Antibody substitutions against a Nitrososphaerota RNA methyltransferase

The target is an RNA methyltransferase from Nitrososphaerota, possibly a single domain of it: MRKFNLIVTTLRGQENLAAIELEDLLRSLGDESPQVSLTSVAGLITARTNLDPFEVINKVREIIKEEPWRIGNLMRLIPIEEVVESNLEEISQVVEKLSSKIPEDATFRITIEKRHTSLSSSEIIEMAAKKVNRKVNLKNPDWIILIEVVGAFTGISVIKPDQILSIAKLQKIR

The starting antibody Fv, with heavy (HC) and light (LC) chains each numbered sequentially, is: VH: QVQLVQSGAEVKKPGASVKVSCKAFGYTFTDYGIHWVRQAPGQGLEWVGWINPKNGNTNYAQKFQGRVTMTRDTSISTAYMELSRLRSDDTAVYYCARSPVSLRAPEIWGQGTMVTVSS VL: DIQMTQSPSSVSASVGDRVTIACRASESIRFRLNWYQQRPGKAPQLLIYAVIKLQSGVPSRFSGSGSGTDFTLTINSLQPEDFATYYCQQFKGYTDTFGGGTKLEIK

Backbone model:
Amino acid sequence: MRKFNLIVTTLRGQENLAAIELEDLLRSLGDESPQVSLTSVAGLITARTNLDPFEVINKVREIIKEEPWRIGNLMRLIPIEEVVESNLEEISQVVEKLSSKIPEDATFRITIEKRHTSLSSSEIIEMAAKKVNRKVNLKNPDWIILIEVVGAFTGISVIKPDQILSIAKLQKIR
Amino acid sequence: QVQLVQSGAEVKKPGASVKVSCKAFGYTFTDYGIHWVRQAPGQGLEWVGWINPKNGNTNYAQKFQGRVTMTRDTSISTAYMELSRLRSDDTAVYYCARSPVSLRAPEIWGQGTMVTVSS
Amino acid sequence: DIQMTQSPSSVSASVGDRVTIACRASESIRFRLNWYQQRPGKAPQLLIYAVIKLQSGVPSRFSGSGSGTDFTLTINSLQPEDFATYYCQQFKGYTDTFGGGTKLEIK
């Protein structure tokens, strides 16, 4: 399973429980056959769902409000739009393709998370930023170009800042 | 202290029914699922079914479909298992056990109820 | 219902031995597998859940491994209190199933 559209984080050693919870959660939302996979990265699992990953995040946000006990081992849910092999050229091509989502007058930043890779963050930013003809705002961007490197594969999304769901933060507030 | 306390031993004739109770102590009864598991003398464990006390939803092993009914009374924190049309091979110890709803791993077990079916 | 096959049905071992017990599911159950210990005359006790997680109070000489259809319970440095019957249990879908059990006896 290499074409994931969700990255989910958990505490180290909780990956099996997180996978069980995520499978059950996706089924309850209408995915009859969710594909949840462990990775070589401790505390990180992935999923391929036939649901819209942005809608999943919205629905899980509601579940946390009404039934917080259903989610004990998931910490962050991260929507992924495209998955490519972890190399500078493929990453920059997808960034260019997805950057059309960013309005001409909007700002962005690139956020990179790397796991099990020798790729340089500065090289990724340099190659990818050249493809994006928009203003940069590191502190208060309108949009985030999210680059999630997971070994040989990289997930890429263009998102609003609140479209990464931090379950731990939401449960602390409540 | 968290515990499950079951009703006493039963002796029944073939064709009768038996209803075993399982009363929960020391926790919020509706937060956990209740399993029923039986063990014939000298034999292994056999899952009979499960109930979610919050909504009353049940799942039964295929072998017991049509003969078993699981219910609960949330006002007294008690689950019940009724097995009808008893046969001699239903002779067993019947356990109730609690698990989290999503993680079905029975963690707290009752003491067991011996049901003997003989003519 | 998913069938669970345990092997061996019994094993004789000595204190200090390393013992492995196998459990096989008739279809993939991914991580939805638990292990139980039952001493004679007692209710079963949960040892390991979700394949690898030790239940509170279970000694670290117990460990679980596997995924999909093939699972193993390992007891390192067997102790006198470990002579019991061991069961696996799956919880995929709507119904659960126990394996047939493995009786661990003193040699």

Every statement about binding here rests on a computed assessment of a predicted structure, and nothing is measured.

Trial 1. What does HC K54L, in CDR-H2, do to the starting design?

Prediction: It is expected to reduce affinity greatly. The lysine only grazes target W69, yet with leucine the complex cannot be modelled reliably. So slight a contact does not explain the loss. The starting design remains the template, the best design so far.

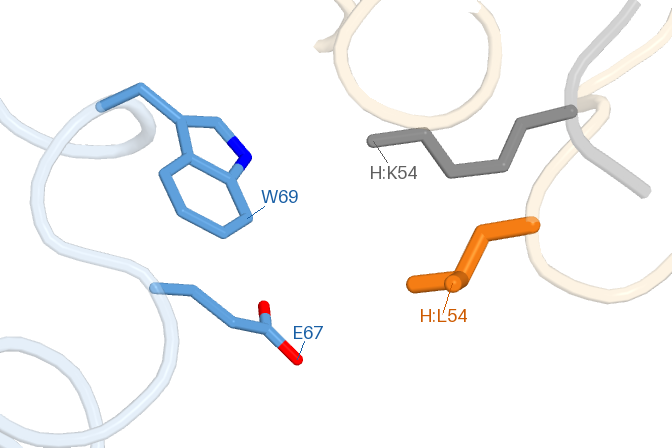
HC K54L near target E67 and W69, with the old side chain gray, the new one orange and target residues blue. Only one of the repeated predictions is pictured each time, with dashes for its possible hydrogen bonds; a bond that most other predictions lack is treated as absent in the text.

Trial 2. How does LC V51Y, in CDR-L2, fare?

Prediction: This substitution is computed to be highly unfavorable. Valine brushes target N16, while the tyrosine variant has no dependable binding mode. The large ring may not fit, though that is an inference.

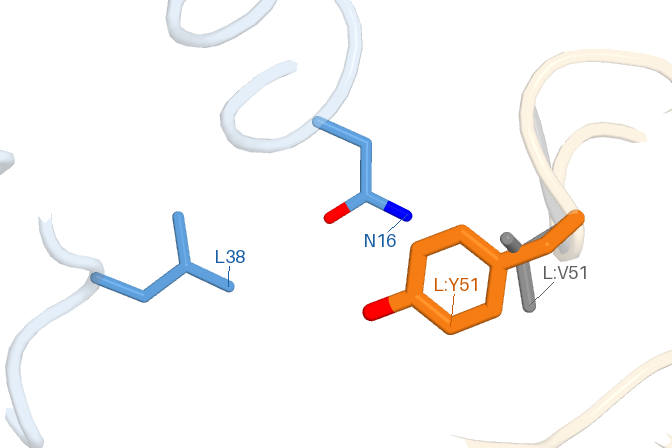
LC V51Y, overlaid on the template's pose, near target N16 and L38.

Trial 3. What follows from LC F31R, in CDR-L1?

Prediction: A large reduction in affinity is expected. Phenylalanine lies against target helix residues N16, A19 and I20 and strand residue L38. With arginine the antibody's placement becomes uncertain, plausibly because a charged group suits this largely nonpolar patch poorly.

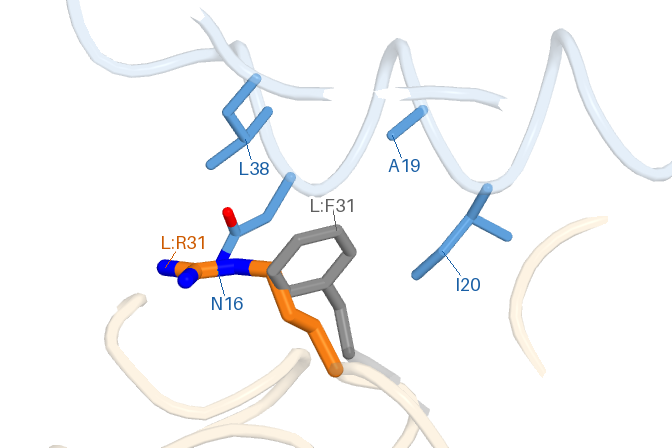
LC F31R, overlaid on the template's pose, with target N16, A19, I20 and L38.

Trial 4. What is the effect of LC V51N?

Prediction: It is computed to be strongly unfavorable. Valine's light touch on target N16 gives way to an unreliable model of the complex. Asparagine is small, so bulk cannot explain both results here. Valine's branched, nonpolar shape may instead support the loop.

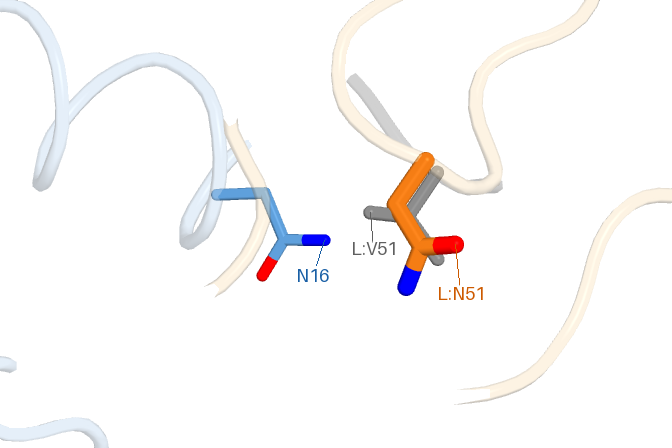
LC V51N beside target N16.

Trial 5. How does the framework substitution LC Y49W compare with the template?

Prediction: It is expected to reduce affinity sharply. Tyrosine rests on target L17, and no trustworthy arrangement emerges with tryptophan. The larger double ring may crowd this site.

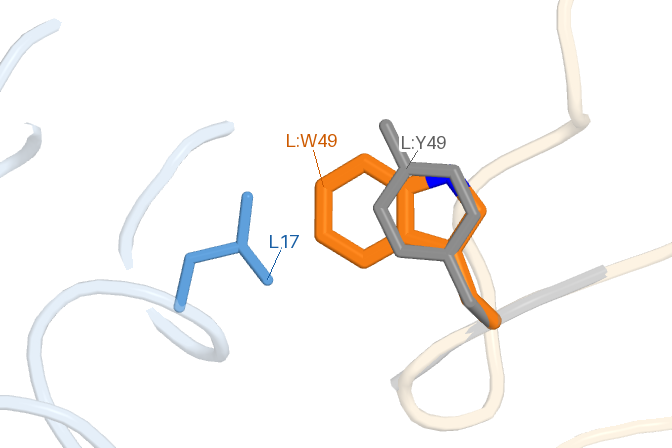
LC Y49W, overlaid on the template's pose, beside target L17.

Trial 6. What happens with LC K53H, in CDR-L2?

Prediction: This is expected to enhance affinity, and the variant becomes the template. Lysine only skims target G13, Q14 and L17, whereas histidine settles against L17. A compact ring probably suits the leucine better than a flexible, charged chain does. Elsewhere, HC S102 gains contact with target D24.

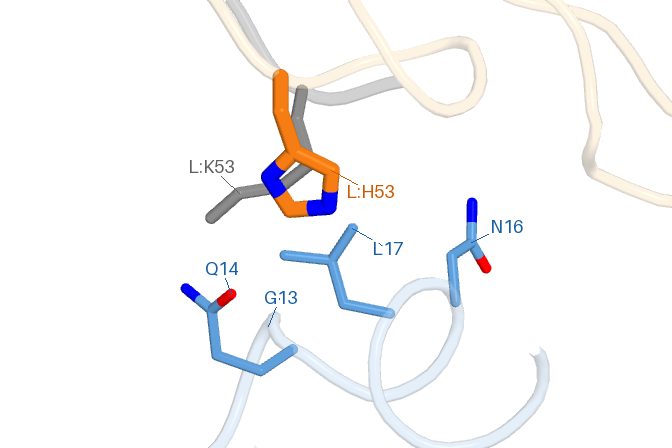
LC K53H with target G13, Q14, N16 and L17.

Trial 7. What does LC R30I, in CDR-L1, do?

Prediction: It is computed to be unfavorable. Arginine forms a salt bridge with target E23 and a hydrogen bond to the backbone of target V36. Isoleucine's side chain can make neither and finds no lasting contact, which likely explains the result. HC S102 also loses its contact with target D24.

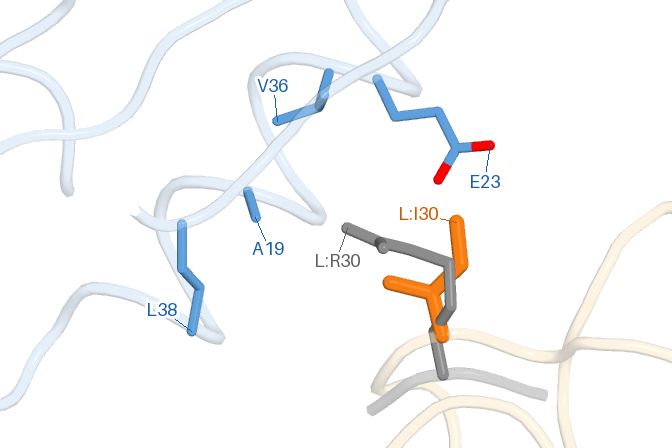
LC R30I with target A19, E23, V36 and L38.

Trial 8. How does LC F31H fare?

Prediction: Affinity is expected to fall steeply. In this template phenylalanine sits against target N16 and L38, and histidine leaves the binding mode unresolved. Together with the arginine result, this suggests that the site needs a hydrophobic surface, which a smaller, polar ring cannot supply.

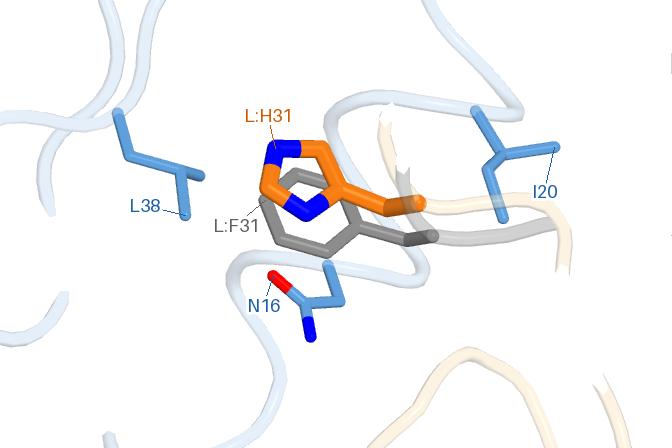
LC F31H with target N16, I20 and L38.

Trial 9. What comes of HC D31H, in CDR-H1?

Prediction: The substitution is computed to be highly favorable and joins the template. Aspartate hardly reaches target W69, while histidine lies against it. The broad indole of tryptophan probably makes a better partner for a ring than for a short carboxylate.

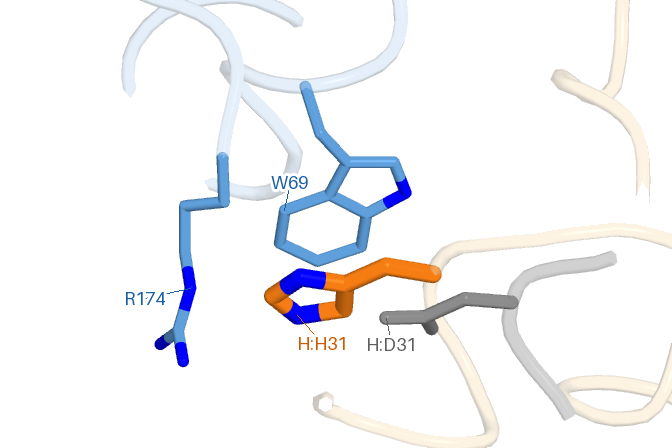
HC D31H near target W69 and R174.

Trial 10. What about HC H31R at the same position?

Prediction: Little change in affinity is expected, so histidine stays. Arginine leans on target W69 as histidine does. Both offer a flat group with more reach than aspartate, which may be what matters here.

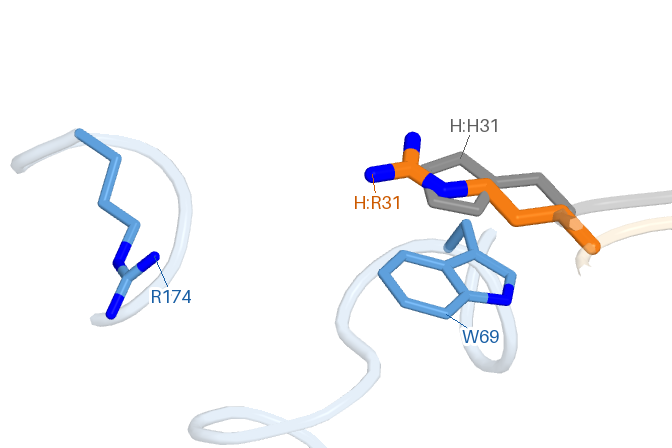
HC H31R near target W69 and R174.

Trial 11. How does LC I52L, in CDR-L2, affect the design?

Prediction: It is computed to be roughly neutral and is not kept. Both isomers just brush target N16. LC F31 loses contact with target A19, and the backbone of LC A50 loses a hydrogen bond to target N16, at no evident net cost.

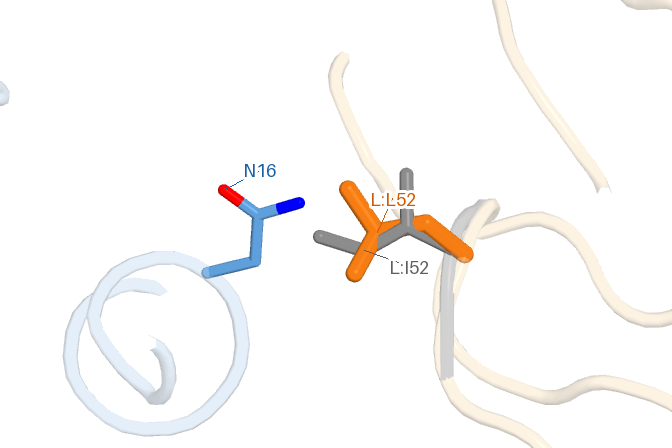
LC I52L beside target N16.

Trial 12. What results from HC T28S, in CDR-H1?

Prediction: Expected affinity is about the same, and the template keeps threonine. Neither residue engages the target consistently, so the missing methyl group presumably matters little.

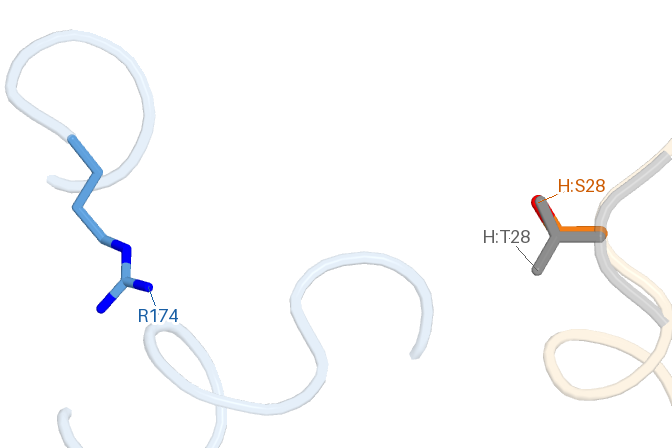
HC T28S shown with target R174.

Trial 13. What is the effect of HC S102E, in CDR-H3?

Prediction: It is expected to reduce affinity. In this template serine hydrogen-bonds to target D24. Glutamate reaches target R70 and forms a salt bridge, but also brings its negative charge close to D24, and LC F31 loses contact with target A19. The repulsion and lost contacts seem to outweigh the new ion pair.

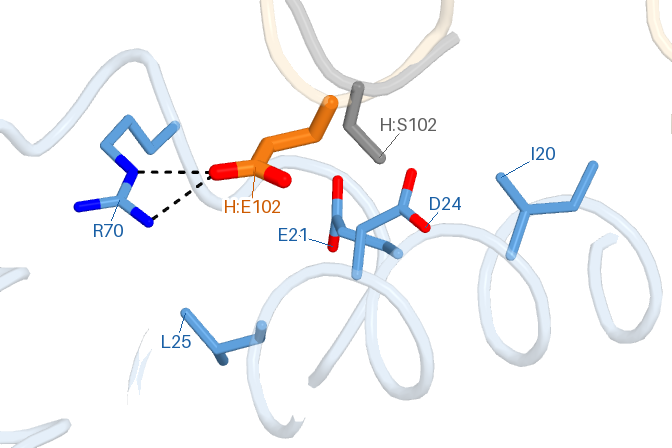
HC S102E with target I20, E21, D24, L25 and R70.

Trial 14. How does LC F31R fare on the present template?

Prediction: It is again computed to be highly unfavorable. Phenylalanine covers target N16, A19 and L38. Arginine contacts N16 and hydrogen-bonds to it, but gives up A19 and L38, and the antibody shifts on the target. A polar bond apparently cannot replace the hydrophobic contact.

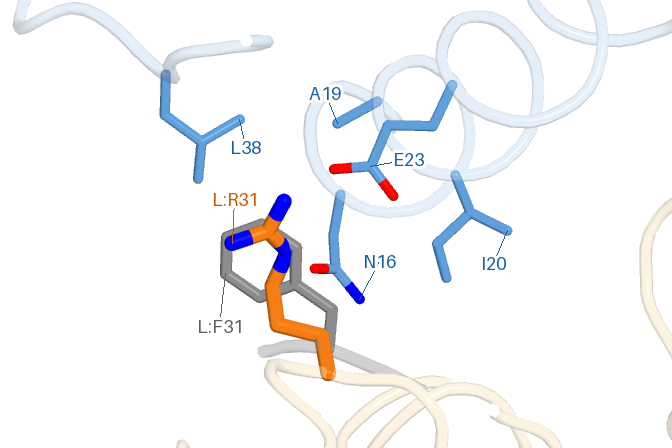
LC F31R with target N16, A19, I20, E23 and L38.

Trial 15. What does LC Y49K do?

Prediction: No appreciable change in affinity is expected, and tyrosine is retained. Lysine lacks tyrosine's steady contact with target L17, so that contact appears dispensable, perhaps because LC H53 and HC L103 also meet this leucine.

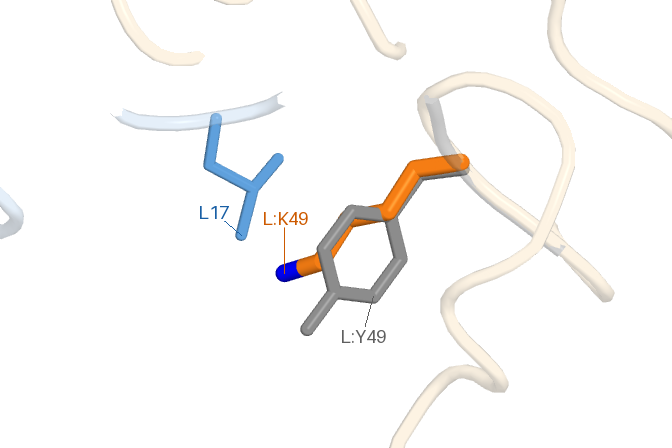
LC Y49K beside target L17.

Trial 16. What happens with HC K54Y?

Prediction: It is expected to enhance affinity and enters the template. Where lysine merely grazes target E67 and W69, tyrosine rests against both. Given leucine's result on the starting design, the benefit probably comes from tyrosine's flat ring and reach more than from removing a charge. HC S102 also moves its hydrogen bond from target D24 to E21, and LC F31 regains contact with target I20.

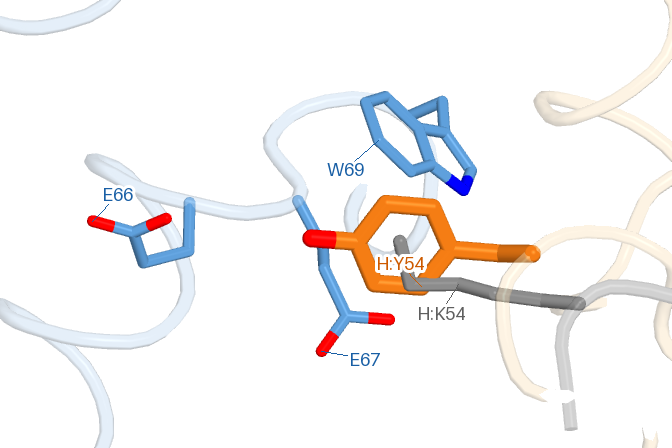
HC K54Y with target E66, E67 and W69.

Trial 17. How does LC Y49F compare with the template?

Prediction: This substitution is computed to be about neutral, so tyrosine remains. Either ring lies against target L17, suggesting that the hydroxyl adds little.

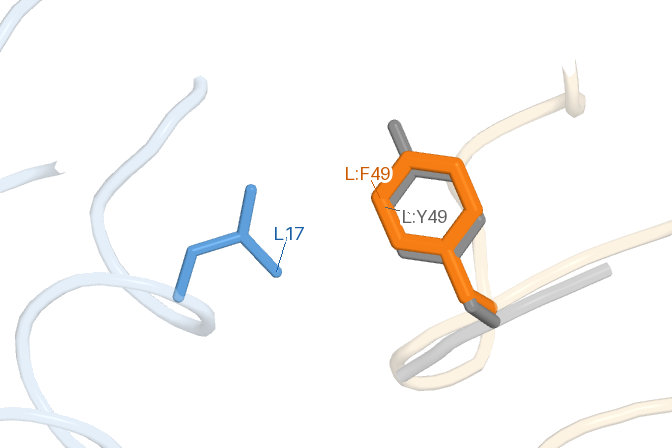
LC Y49F beside target L17.

The best design overall carries LC K53H, HC D31H and HC K54Y. Its interface is modelled with confidence, and its expected affinity is far higher than that of the starting design. Its sequence is: VH: QVQLVQSGAEVKKPGASVKVSCKAFGYTFTHYGIHWVRQAPGQGLEWVGWINPYNGNTNYAQKFQGRVTMTRDTSISTAYMELSRLRSDDTAVYYCARSPVSLRAPEIWGQGTMVTVSS VL: DIQMTQSPSSVSASVGDRVTIACRASESIRFRLNWYQQRPGKAPQLLIYAVIHLQSGVPSRFSGSGSGTDFTLTINSLQPEDFATYYCQQFKGYTDTFGGGTKLEIK

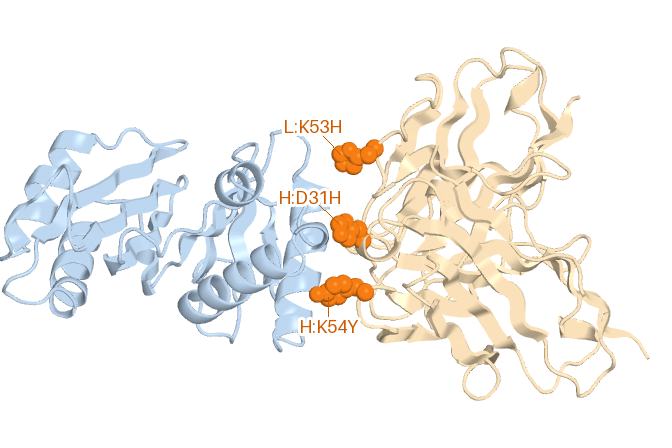
The final complex, with the target pale blue, the antibody pale orange and side chains that differ from the start as orange spheres.

The predictions favor a binder that covers the target's nonpolar surface around L17, A19, I20 and L38. LC F31 is central and appears to need a hydrophobic ring. LC F91 and LC R32 also meet target I20, while HC L103, LC H53 and LC Y49 gather around target L17. At target W69, flat side chains are favored: histidine or arginine at HC 31 and tyrosine at HC 54.

The target's acidic helix residues are matched by positive charges and hydrogen-bond donors. LC R30 pairs with target E23 and bonds to the backbone of V36, LC R32 (never varied here) pairs with target E23 and D24, and the small, neutral HC S102 bonds to target E21.

The predictions argue against polar or charged replacements at LC 31, loss of the arginine at LC 30, glutamate at HC 102, leucine at HC 54, and tyrosine or asparagine in place of LC V51. LC 49 accepts phenylalanine or lysine on later templates, though tryptophan is strongly disfavored on the starting design. Conservative substitutions at HC 28 and LC 52 are computed to make little difference.